# Reading an antibody interface on a CENP-V/GFA protein

A tyrosine on a strand of the target, a CENP-V/GFA domain-containing protein from Dikarya, offers its aromatic ring amid a largely polar, acidic site. The binder is an antibody Fv, numbered sequentially along each chain. All structures and effects on binding here are computed predictions, not measurements.

Target: MAAPTSSSSTATCHCKAIKLTFPTPTEKLNECHCNICRRYGALWAYYNPKDVQIEGPKTDTYQYGEKNNDFHRCPKCGCMTHWTDAKDENPTEMGVNCNMLEKEELRRLERTVDENGDAPQFKVNNVPDEHGP

Starting design: VH: EVQLLESGGGLVQPGGSLRLSCAASGFTFSVYVLMWVRQAPGKGLEWVSGIINSDGKLVYADSVKGRFTISRDNSKNTLYLQMNSLRAEDTAVYYCAYMGRDSKTGRESTIWGQGTMVTVSS VL: DIQMTQSPSTLSASVGDRVTITCRASQSVFFMLAWYQQKPGKAPKLLIYKAVKLQSGVPSRFSGSGSGTEFTLTISSLQPDDFATYYCQQQFNKFTFGQGTKVEIK

In silico complex, binder last:
């Protein structure tokens, strides 16, 4: 079956229970090297949540540190499929883990490396505590 | 609310050194990035240096790399900029700025100090 | 390094005008862009974060749009308090600023 040539892409976890449909990435993917993302092997494309359809069972989520983010994974196979803001009542961004794309589509995409993690390590009024991972 | 206060500016000869300090106070703010930003008289904002809080990575603008050292003392809630081999083009108001997020609401913010003037002149 | 180019450098406008300032990045900065207002002798003030989100206490006539490499700050109806210099800042890598846009009274 030929891949769509339209502006839409589909990604799945390994067991295919979770399916994400979103606009085809037109920019480099963000390879984030923060402590959590490097362990997941995350490769992000960012979208407004309104533009991403998610099908399948309810995901399991993981939070750490200041609990700013929900990292979603398939409850069956464990693949980490997407990231959502845990605190913003009106979020304007989420991350799709593009390692969930089919191999041929993924190979056509370029990436850039992000060394700026989002996990806080410093409290203004205190000697900093490590908040995680 | 977080408040930032810079100090340590002044007049210095070319080739000289200064150390800037930025004292922070406040209660509920998770800092992502601590940074120094400068503004030469009549010019725009220029990012100088930062600490990426998640892993402690130190980053510098090319114009200051090798001459300036950013550091912090967590016991004093103070950010520093050690400036060596100063040049006339380093003349500017130096701001400290903290980028972060309110721990409860998740609202992002950038908190600025009021700036300290550094003049490099013979 | 990521270069940020603002346009225009100077803008003359009247109270009530719709003002549009653009900022272009030399490579994608995704959603990681902020807009600041600065008045003479004052520290910058955050207006917009995450490209599109209005900071608390900022009037709703300010809005941000864009992602990736092209971003816009809009003031829907310019007020006397809005005559200032505006800067974009990318927050993806090394936090560089645009050169600024001065909004002047016509």

Mutations are always in the antibody; other residues belong to the target unless marked heavy-chain or light-chain.

## 1. Heavy-chain Gly26→Tyr/Arg101→Pro

The CDR-H1 glycine has no stable contact, while the CDR-H3 arginine lies against Asn68 and forms a salt bridge with Asp85. Do these mutations leave affinity intact?

No, predicted affinity drops. Neither replacement engages the target, and the antibody shifts, bringing CDR-L3 against Glu115 and Asn116. Losing arginine's contacts may contribute.

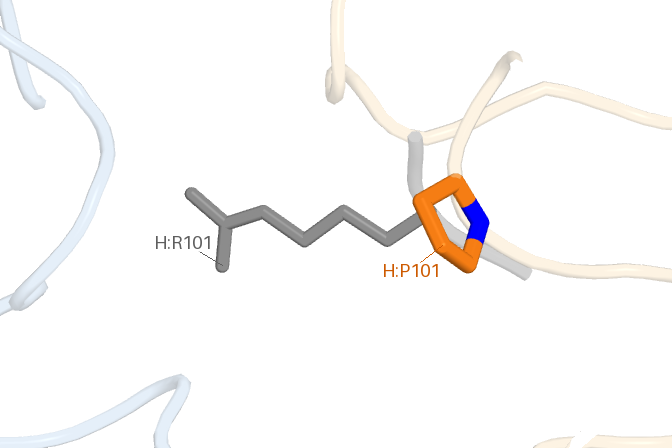
Heavy-chain Arg101→Pro, old side chain gray and new orange, with no target residue (otherwise blue) close enough to draw. These views use one predicted model apiece and draw its polar contacts as dashes; the description keeps to bonds found in a majority of the models.

## 2. Heavy-chain Tyr32→His/light-chain Phe30→Tyr

The tyrosine grazes Asn68 and Asp118; the CDR-L1 phenylalanine nestles against Asn30, Tyr46 and Thr112. Would you keep this variant?

Drop it; modelled binding suffers badly. Histidine makes no lasting contact. The new tyrosine keeps Tyr46 but trades Asn30 and Thr112 for Glu27 and a hydrogen bond to Lys28's backbone. Its hydroxyl may displace the ring.

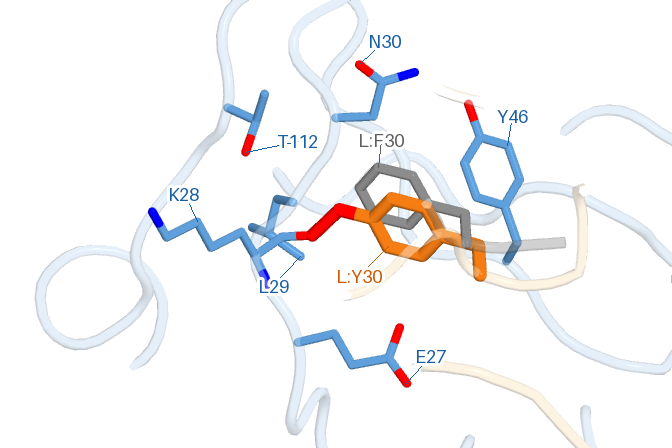
Light-chain Phe30→Tyr beside Glu27, Lys28, Asn30 and Tyr46.

## 3. Heavy-chain Asn53→Ser/light-chain Val52→Asp

The asparagine has no regular partner, and the CDR-L2 valine rests on Thr92. Is this variant stronger or weaker than the best design so far?

Much weaker, by prediction. Serine brushes Val127 and Pro128, and aspartate hydrogen-bonds to Thr92. An added negative charge probably suits this acidic neighbourhood poorly.

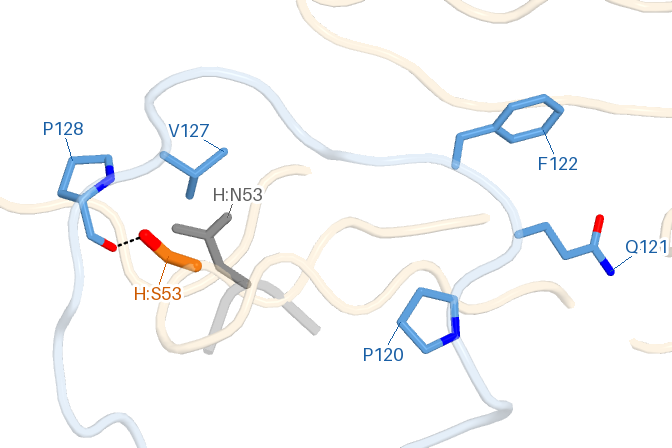
Heavy-chain Asn53→Ser near Val127 and Pro128.

## 4. Light-chain Phe30→Leu/Phe92→Met

The first ring meets Asn30, Tyr46 and Thr112; the second, in CDR-L3, meets Asp114. Is the pair affinity-enhancing, affinity-reducing or neutral?

Strongly affinity-reducing in the model, which cannot place the antibody reliably. Both replacements are hydrophobic, so flat aromatic shape may be what is missing.

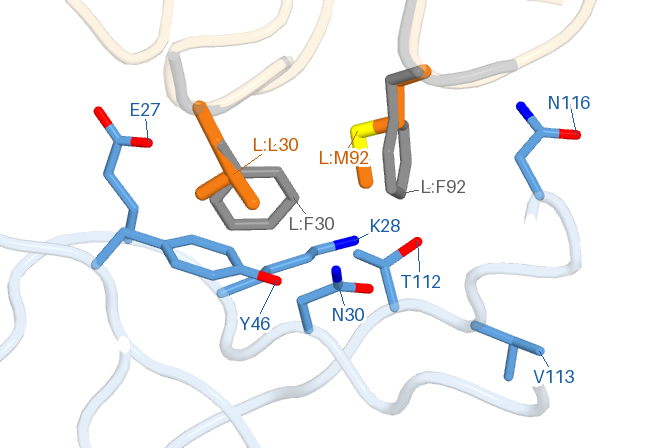
Light-chain Phe30→Leu/Phe92→Met overlaid on the earlier pose, near Asn30, Tyr46 and Asn116.

## 5. Light-chain Met32→Gln/Lys53→Arg

Methionine touches Tyr46. Lysine pairs with Asp88, hydrogen-bonds to Asn90's backbone and leans on Thr92. Do the mutations raise, lower or preserve binding?

They sharply lower predicted binding. Arginine reproduces lysine's contacts, whereas glutamine leaves Tyr46 and only skims Glu93. Lost hydrophobic packing is the likelier cause, though neither mutation is tested alone.

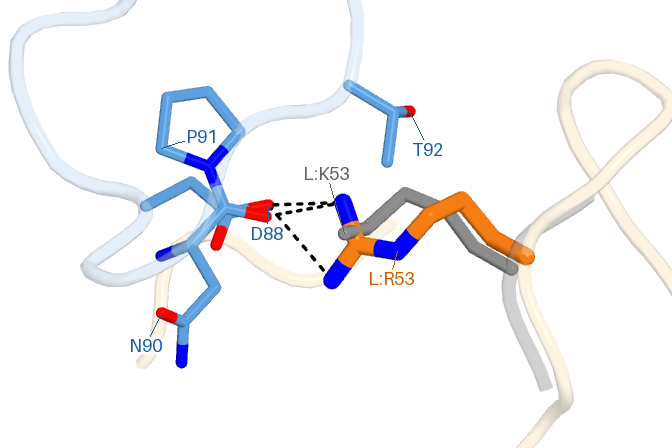
Light-chain Lys53→Arg with Asp88, Asn90 and Thr92.

## 6. Heavy-chain Phe29→Leu/Tyr98→Trp

Neither residue, in CDR-H1 and CDR-H3 respectively, consistently reaches the target. Should this variant bind worse than the best design so far?

No, it is expected to bind about equally, and is not adopted. Both replacements stay off the interface, which may explain the tolerance despite a shifted pose.

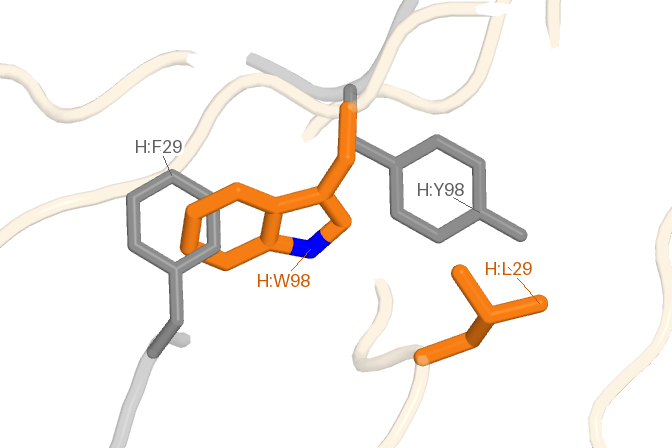
Heavy-chain Phe29→Leu/Tyr98→Trp, with no target residue close enough to draw.

## 7. Heavy-chain Tyr32→Asn/Arg101→Gln

Tyrosine lightly touches Asn68 and Asp118, while arginine engages Asn68 and Asp85. Does affinity survive these mutations?

No, computed affinity falls. Asparagine grazes Glu66, and glutamine hydrogen-bonds to Asn68 without pairing with Asp85. New hydrogen bonds form elsewhere, but apparently cannot make up for the larger side chains.

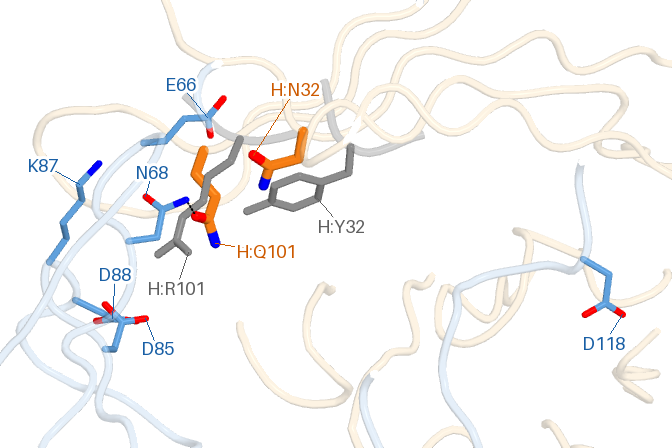
Heavy-chain Tyr32→Asn/Arg101→Gln near Glu66, Asn68 and Asp85.

## 8. Heavy-chain Tyr32→Asp/light-chain Phe30→Leu

The tyrosine borders Asn68 and Asp118, and the phenylalanine covers the Tyr46 patch. Is this variant worth keeping?

No; predicted binding suffers greatly, and no dependable arrangement emerges. Leucine may fit the patch poorly, and aspartate could repel Asp118.

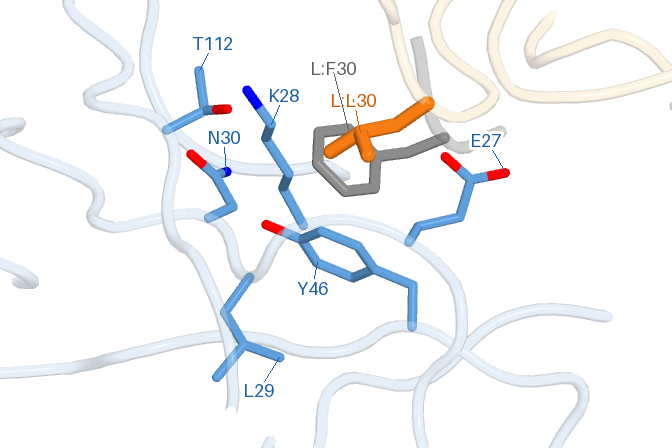
Light-chain Phe30→Leu with Asn30, Tyr46 and Thr112.

## 9. Heavy-chain Lys57→Leu/Ser103→Pro

The CDR-H2 lysine just reaches Glu115; the CDR-H3 serine makes a backbone hydrogen bond with Lys87. Is the variant a stronger or weaker binder?

Stronger, by prediction, so it becomes the best design so far and both mutations carry forward. The pose shifts, with leucine brushing Asn116 and proline brushing Lys87. These faint contacts do not explain the gain, though proline may stiffen its loop.

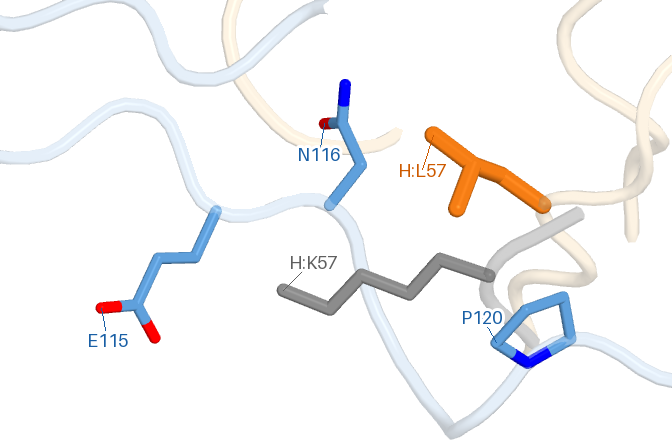
Heavy-chain Lys57→Leu beside Glu115 and Asn116.

## 10. Heavy-chain Gly56→Met/light-chain Phe30→Leu

The CDR-H2 glycine has no settled contact; the phenylalanine sits against Asn30, Tyr46 and Thr112. How would you categorise the effect on affinity?

Strongly reducing, according to the model, with no trustworthy pose. Every variant containing this leucine has behaved so, which points to the missing ring.

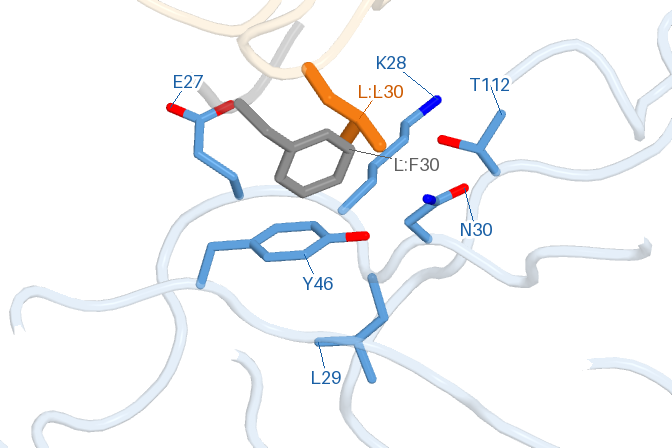
Light-chain Phe30→Leu near Asn30, Tyr46 and Thr112.

## 11. Heavy-chain Gly56→Met/Asp102→His

The glycine lacks a partner, and the CDR-H3 aspartate skims Lys87. Does binding rise, fall or hold?

Modelled binding falls. Neither new side chain holds the target. In the shifted pose, heavy-chain Arg101 gains a hydrogen bond to Asn68 but approaches Lys87, where like charges may repel.

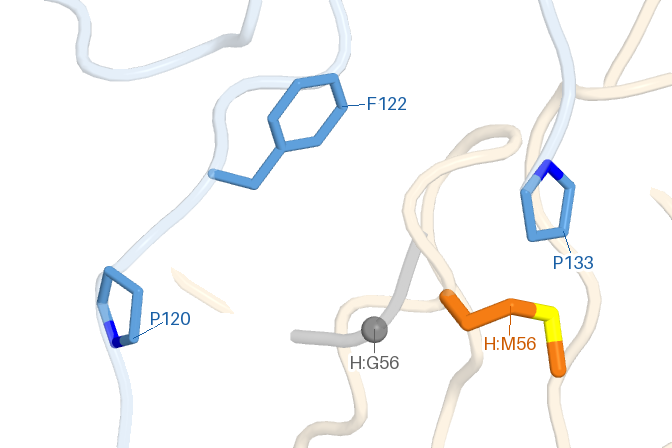
Heavy-chain Gly56→Met near Pro120, Phe122 and Pro133.

## 12. Heavy-chain Asp55→Lys/Gly106→Ser

The CDR-H2 aspartate grazes Asn35 and Asp129, and the CDR-H3 glycine grazes Lys87. Should this variant bind worse than the best design so far?

Yes, it is predicted to. Serine still brushes Lys87. Lysine lies against Cys34 and Glu115, forms a salt bridge with Asp114 and hydrogen-bonds to its backbone. These attractive-looking contacts leave the decline unexplained.

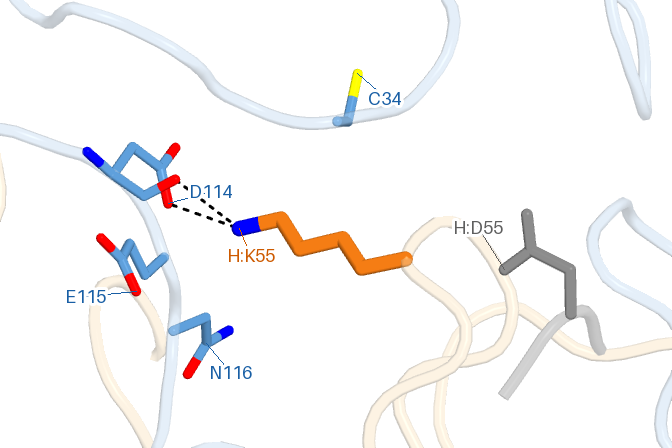
Heavy-chain Asp55→Lys with Cys34, Asp114 and Glu115.

## 13. Heavy-chain Val33→Ala/Asp55→Glu

Valine has no persistent contact, and aspartate only borders Asn35 and Asp129. Is affinity left intact?

Yes, predicted affinity is about the same, and the variant is not adopted. Alanine stays clear, while the longer glutamate reaches Cys34 and hydrogen-bonds to Asn35. Packing lost elsewhere, at Asn116 and Thr112, may offset this.

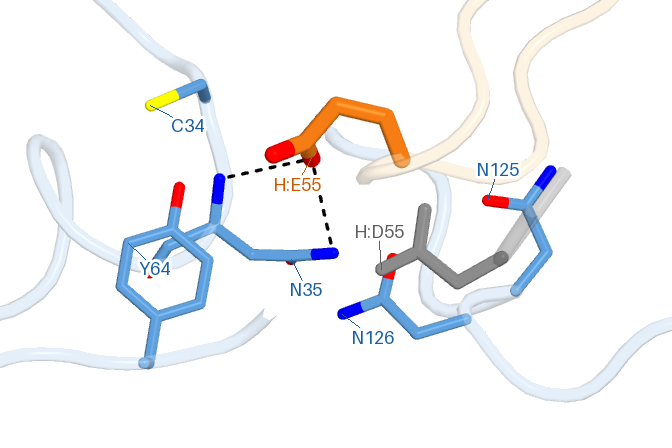
Heavy-chain Asp55→Glu beside Cys34 and Asn35.

## 14. Heavy-chain Glu108→Pro/light-chain Lys94→Gly

The CDR-H3 glutamate has no stable partner; the CDR-L3 lysine brushes Asn116. Would you keep this variant or drop it?

Keep it; computed binding improves, making it the best design so far. Proline stays off the target and glycine still brushes Asn116. As the pose shifts, heavy-chain Tyr32 settles against Glu66 and heavy-chain Arg101 loses its Asp85 salt bridge. The benefit may come indirectly from loop shape.

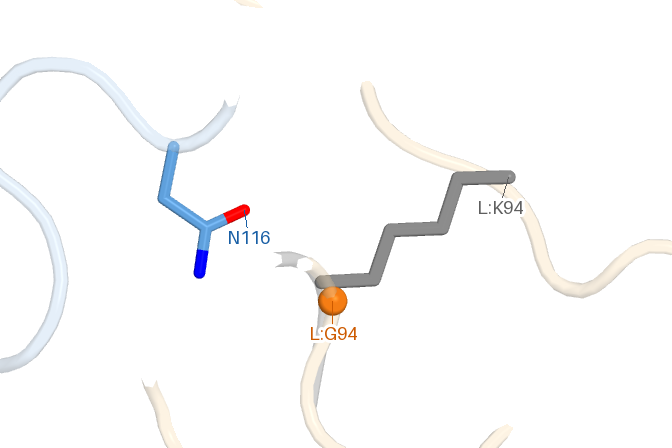
Light-chain Lys94→Gly beside Asn116.

## 15. Heavy-chain Arg101→Tyr/light-chain Phe31→Leu

Arginine now rests on Asn68, and the CDR-L1 phenylalanine on Tyr46, Trp83 and Glu93. Is this variant stronger or weaker?

Far weaker in the prediction, with its placement uncertain. Leucine probably cannot match a ring against two aromatic neighbours, although replacing arginine may also matter.

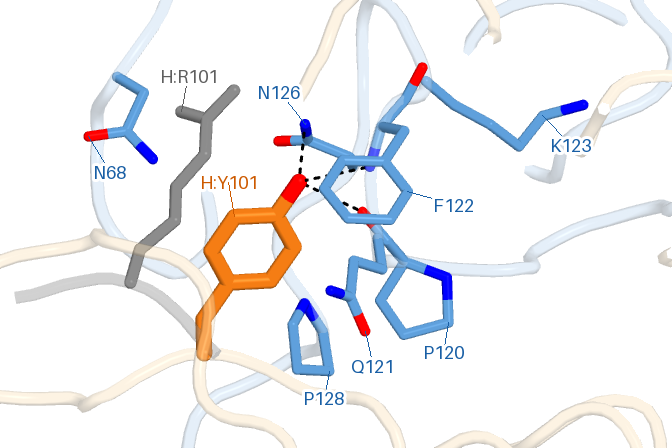
Heavy-chain Arg101→Tyr near Asn68, Phe122 and Lys123.

## 16. Heavy-chain Pro108→Arg/light-chain Lys50→Gly

Proline makes no regular contact, whereas the CDR-L2 lysine forms salt bridges with Asp85 and Glu93. Is the pair enhancing, reducing or neutral?

It greatly reduces expected affinity. Neither replacement engages the target, and heavy-chain contacts with Glu66 and Lys87 disappear. Heavy-chain Arg101 regains Asp85, but that seemingly cannot replace a lysine set between two acids.

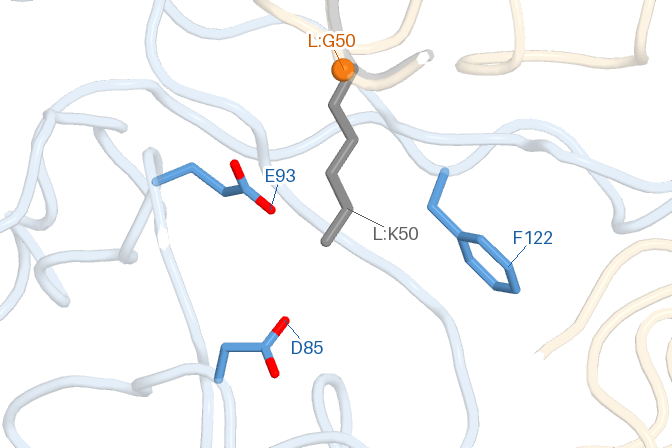
Light-chain Lys50→Gly with Asp85 and Glu93.

## 17. Light-chain Phe30→Thr/Phe31→Met

Both rings touch Tyr46, the first also meeting Asn30 and Thr112, the second Trp83 and Glu93. Do these mutations raise, lower or preserve binding?

They lower predicted binding severely, leaving no reliable pose. Small, polar threonine and flexible methionine presumably cannot supply the same broad surfaces.

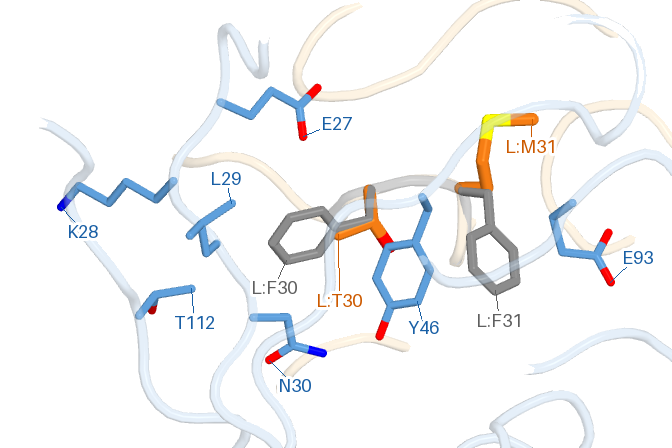
Light-chain Phe30→Thr/Phe31→Met overlaid on the earlier pose, near Asn30, Tyr46 and Glu93.

## What the predictions favor

The best design overall is variant 14, combining heavy-chain Lys57→Leu/Ser103→Pro/Glu108→Pro with light-chain Lys94→Gly. Its interface is confidently modelled, and it is predicted to bind better than the start.

Final design: VH: EVQLLESGGGLVQPGGSLRLSCAASGFTFSVYVLMWVRQAPGKGLEWVSGIINSDGLLVYADSVKGRFTISRDNSKNTLYLQMNSLRAEDTAVYYCAYMGRDPKTGRPSTIWGQGTMVTVSS VL: DIQMTQSPSTLSASVGDRVTITCRASQSVFFMLAWYQQKPGKAPKLLIYKAVKLQSGVPSRFSGSGSGTEFTLTISSLQPDDFATYYCQQQFNGFTFGQGTKVEIK

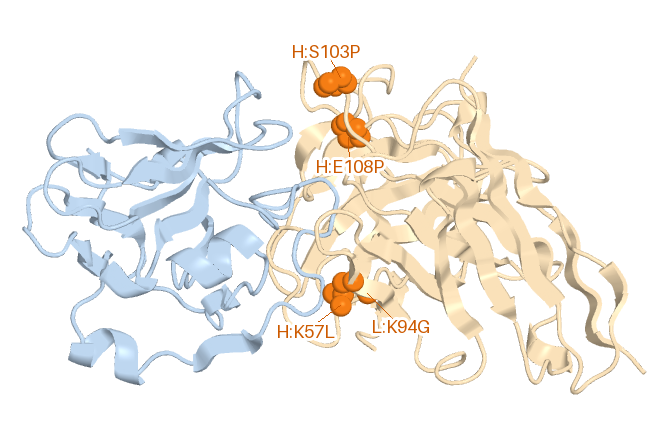
The final complex, target pale blue and antibody pale orange, with mutated side chains as orange spheres.

The predictions favor a hydrophobic cover for Tyr46, supplied by light-chain Phe30, Phe31 and Met32, with light-chain Phe92 against Asn30 and Asp114. They also favor positive charge facing the acids: light-chain Lys50 for Asp85 and Glu93, and light-chain Lys53 for Asp88, with uncharged light-chain Val52 on Thr92. Heavy-chain Tyr32 and Arg101 support the interface around Glu66 and Asn68, although the arginine's salt bridge appears dispensable.

Because mutations come in pairs, these assignments are inferences. They suggest avoiding smaller or more polar replacements around Tyr46, and avoiding added acid or lost positive charge in CDR-L2. Extra polar contacts alone promise little. The predicted gains come from keeping the core intact while changing peripheral loop positions, in both cases including a proline in CDR-H3.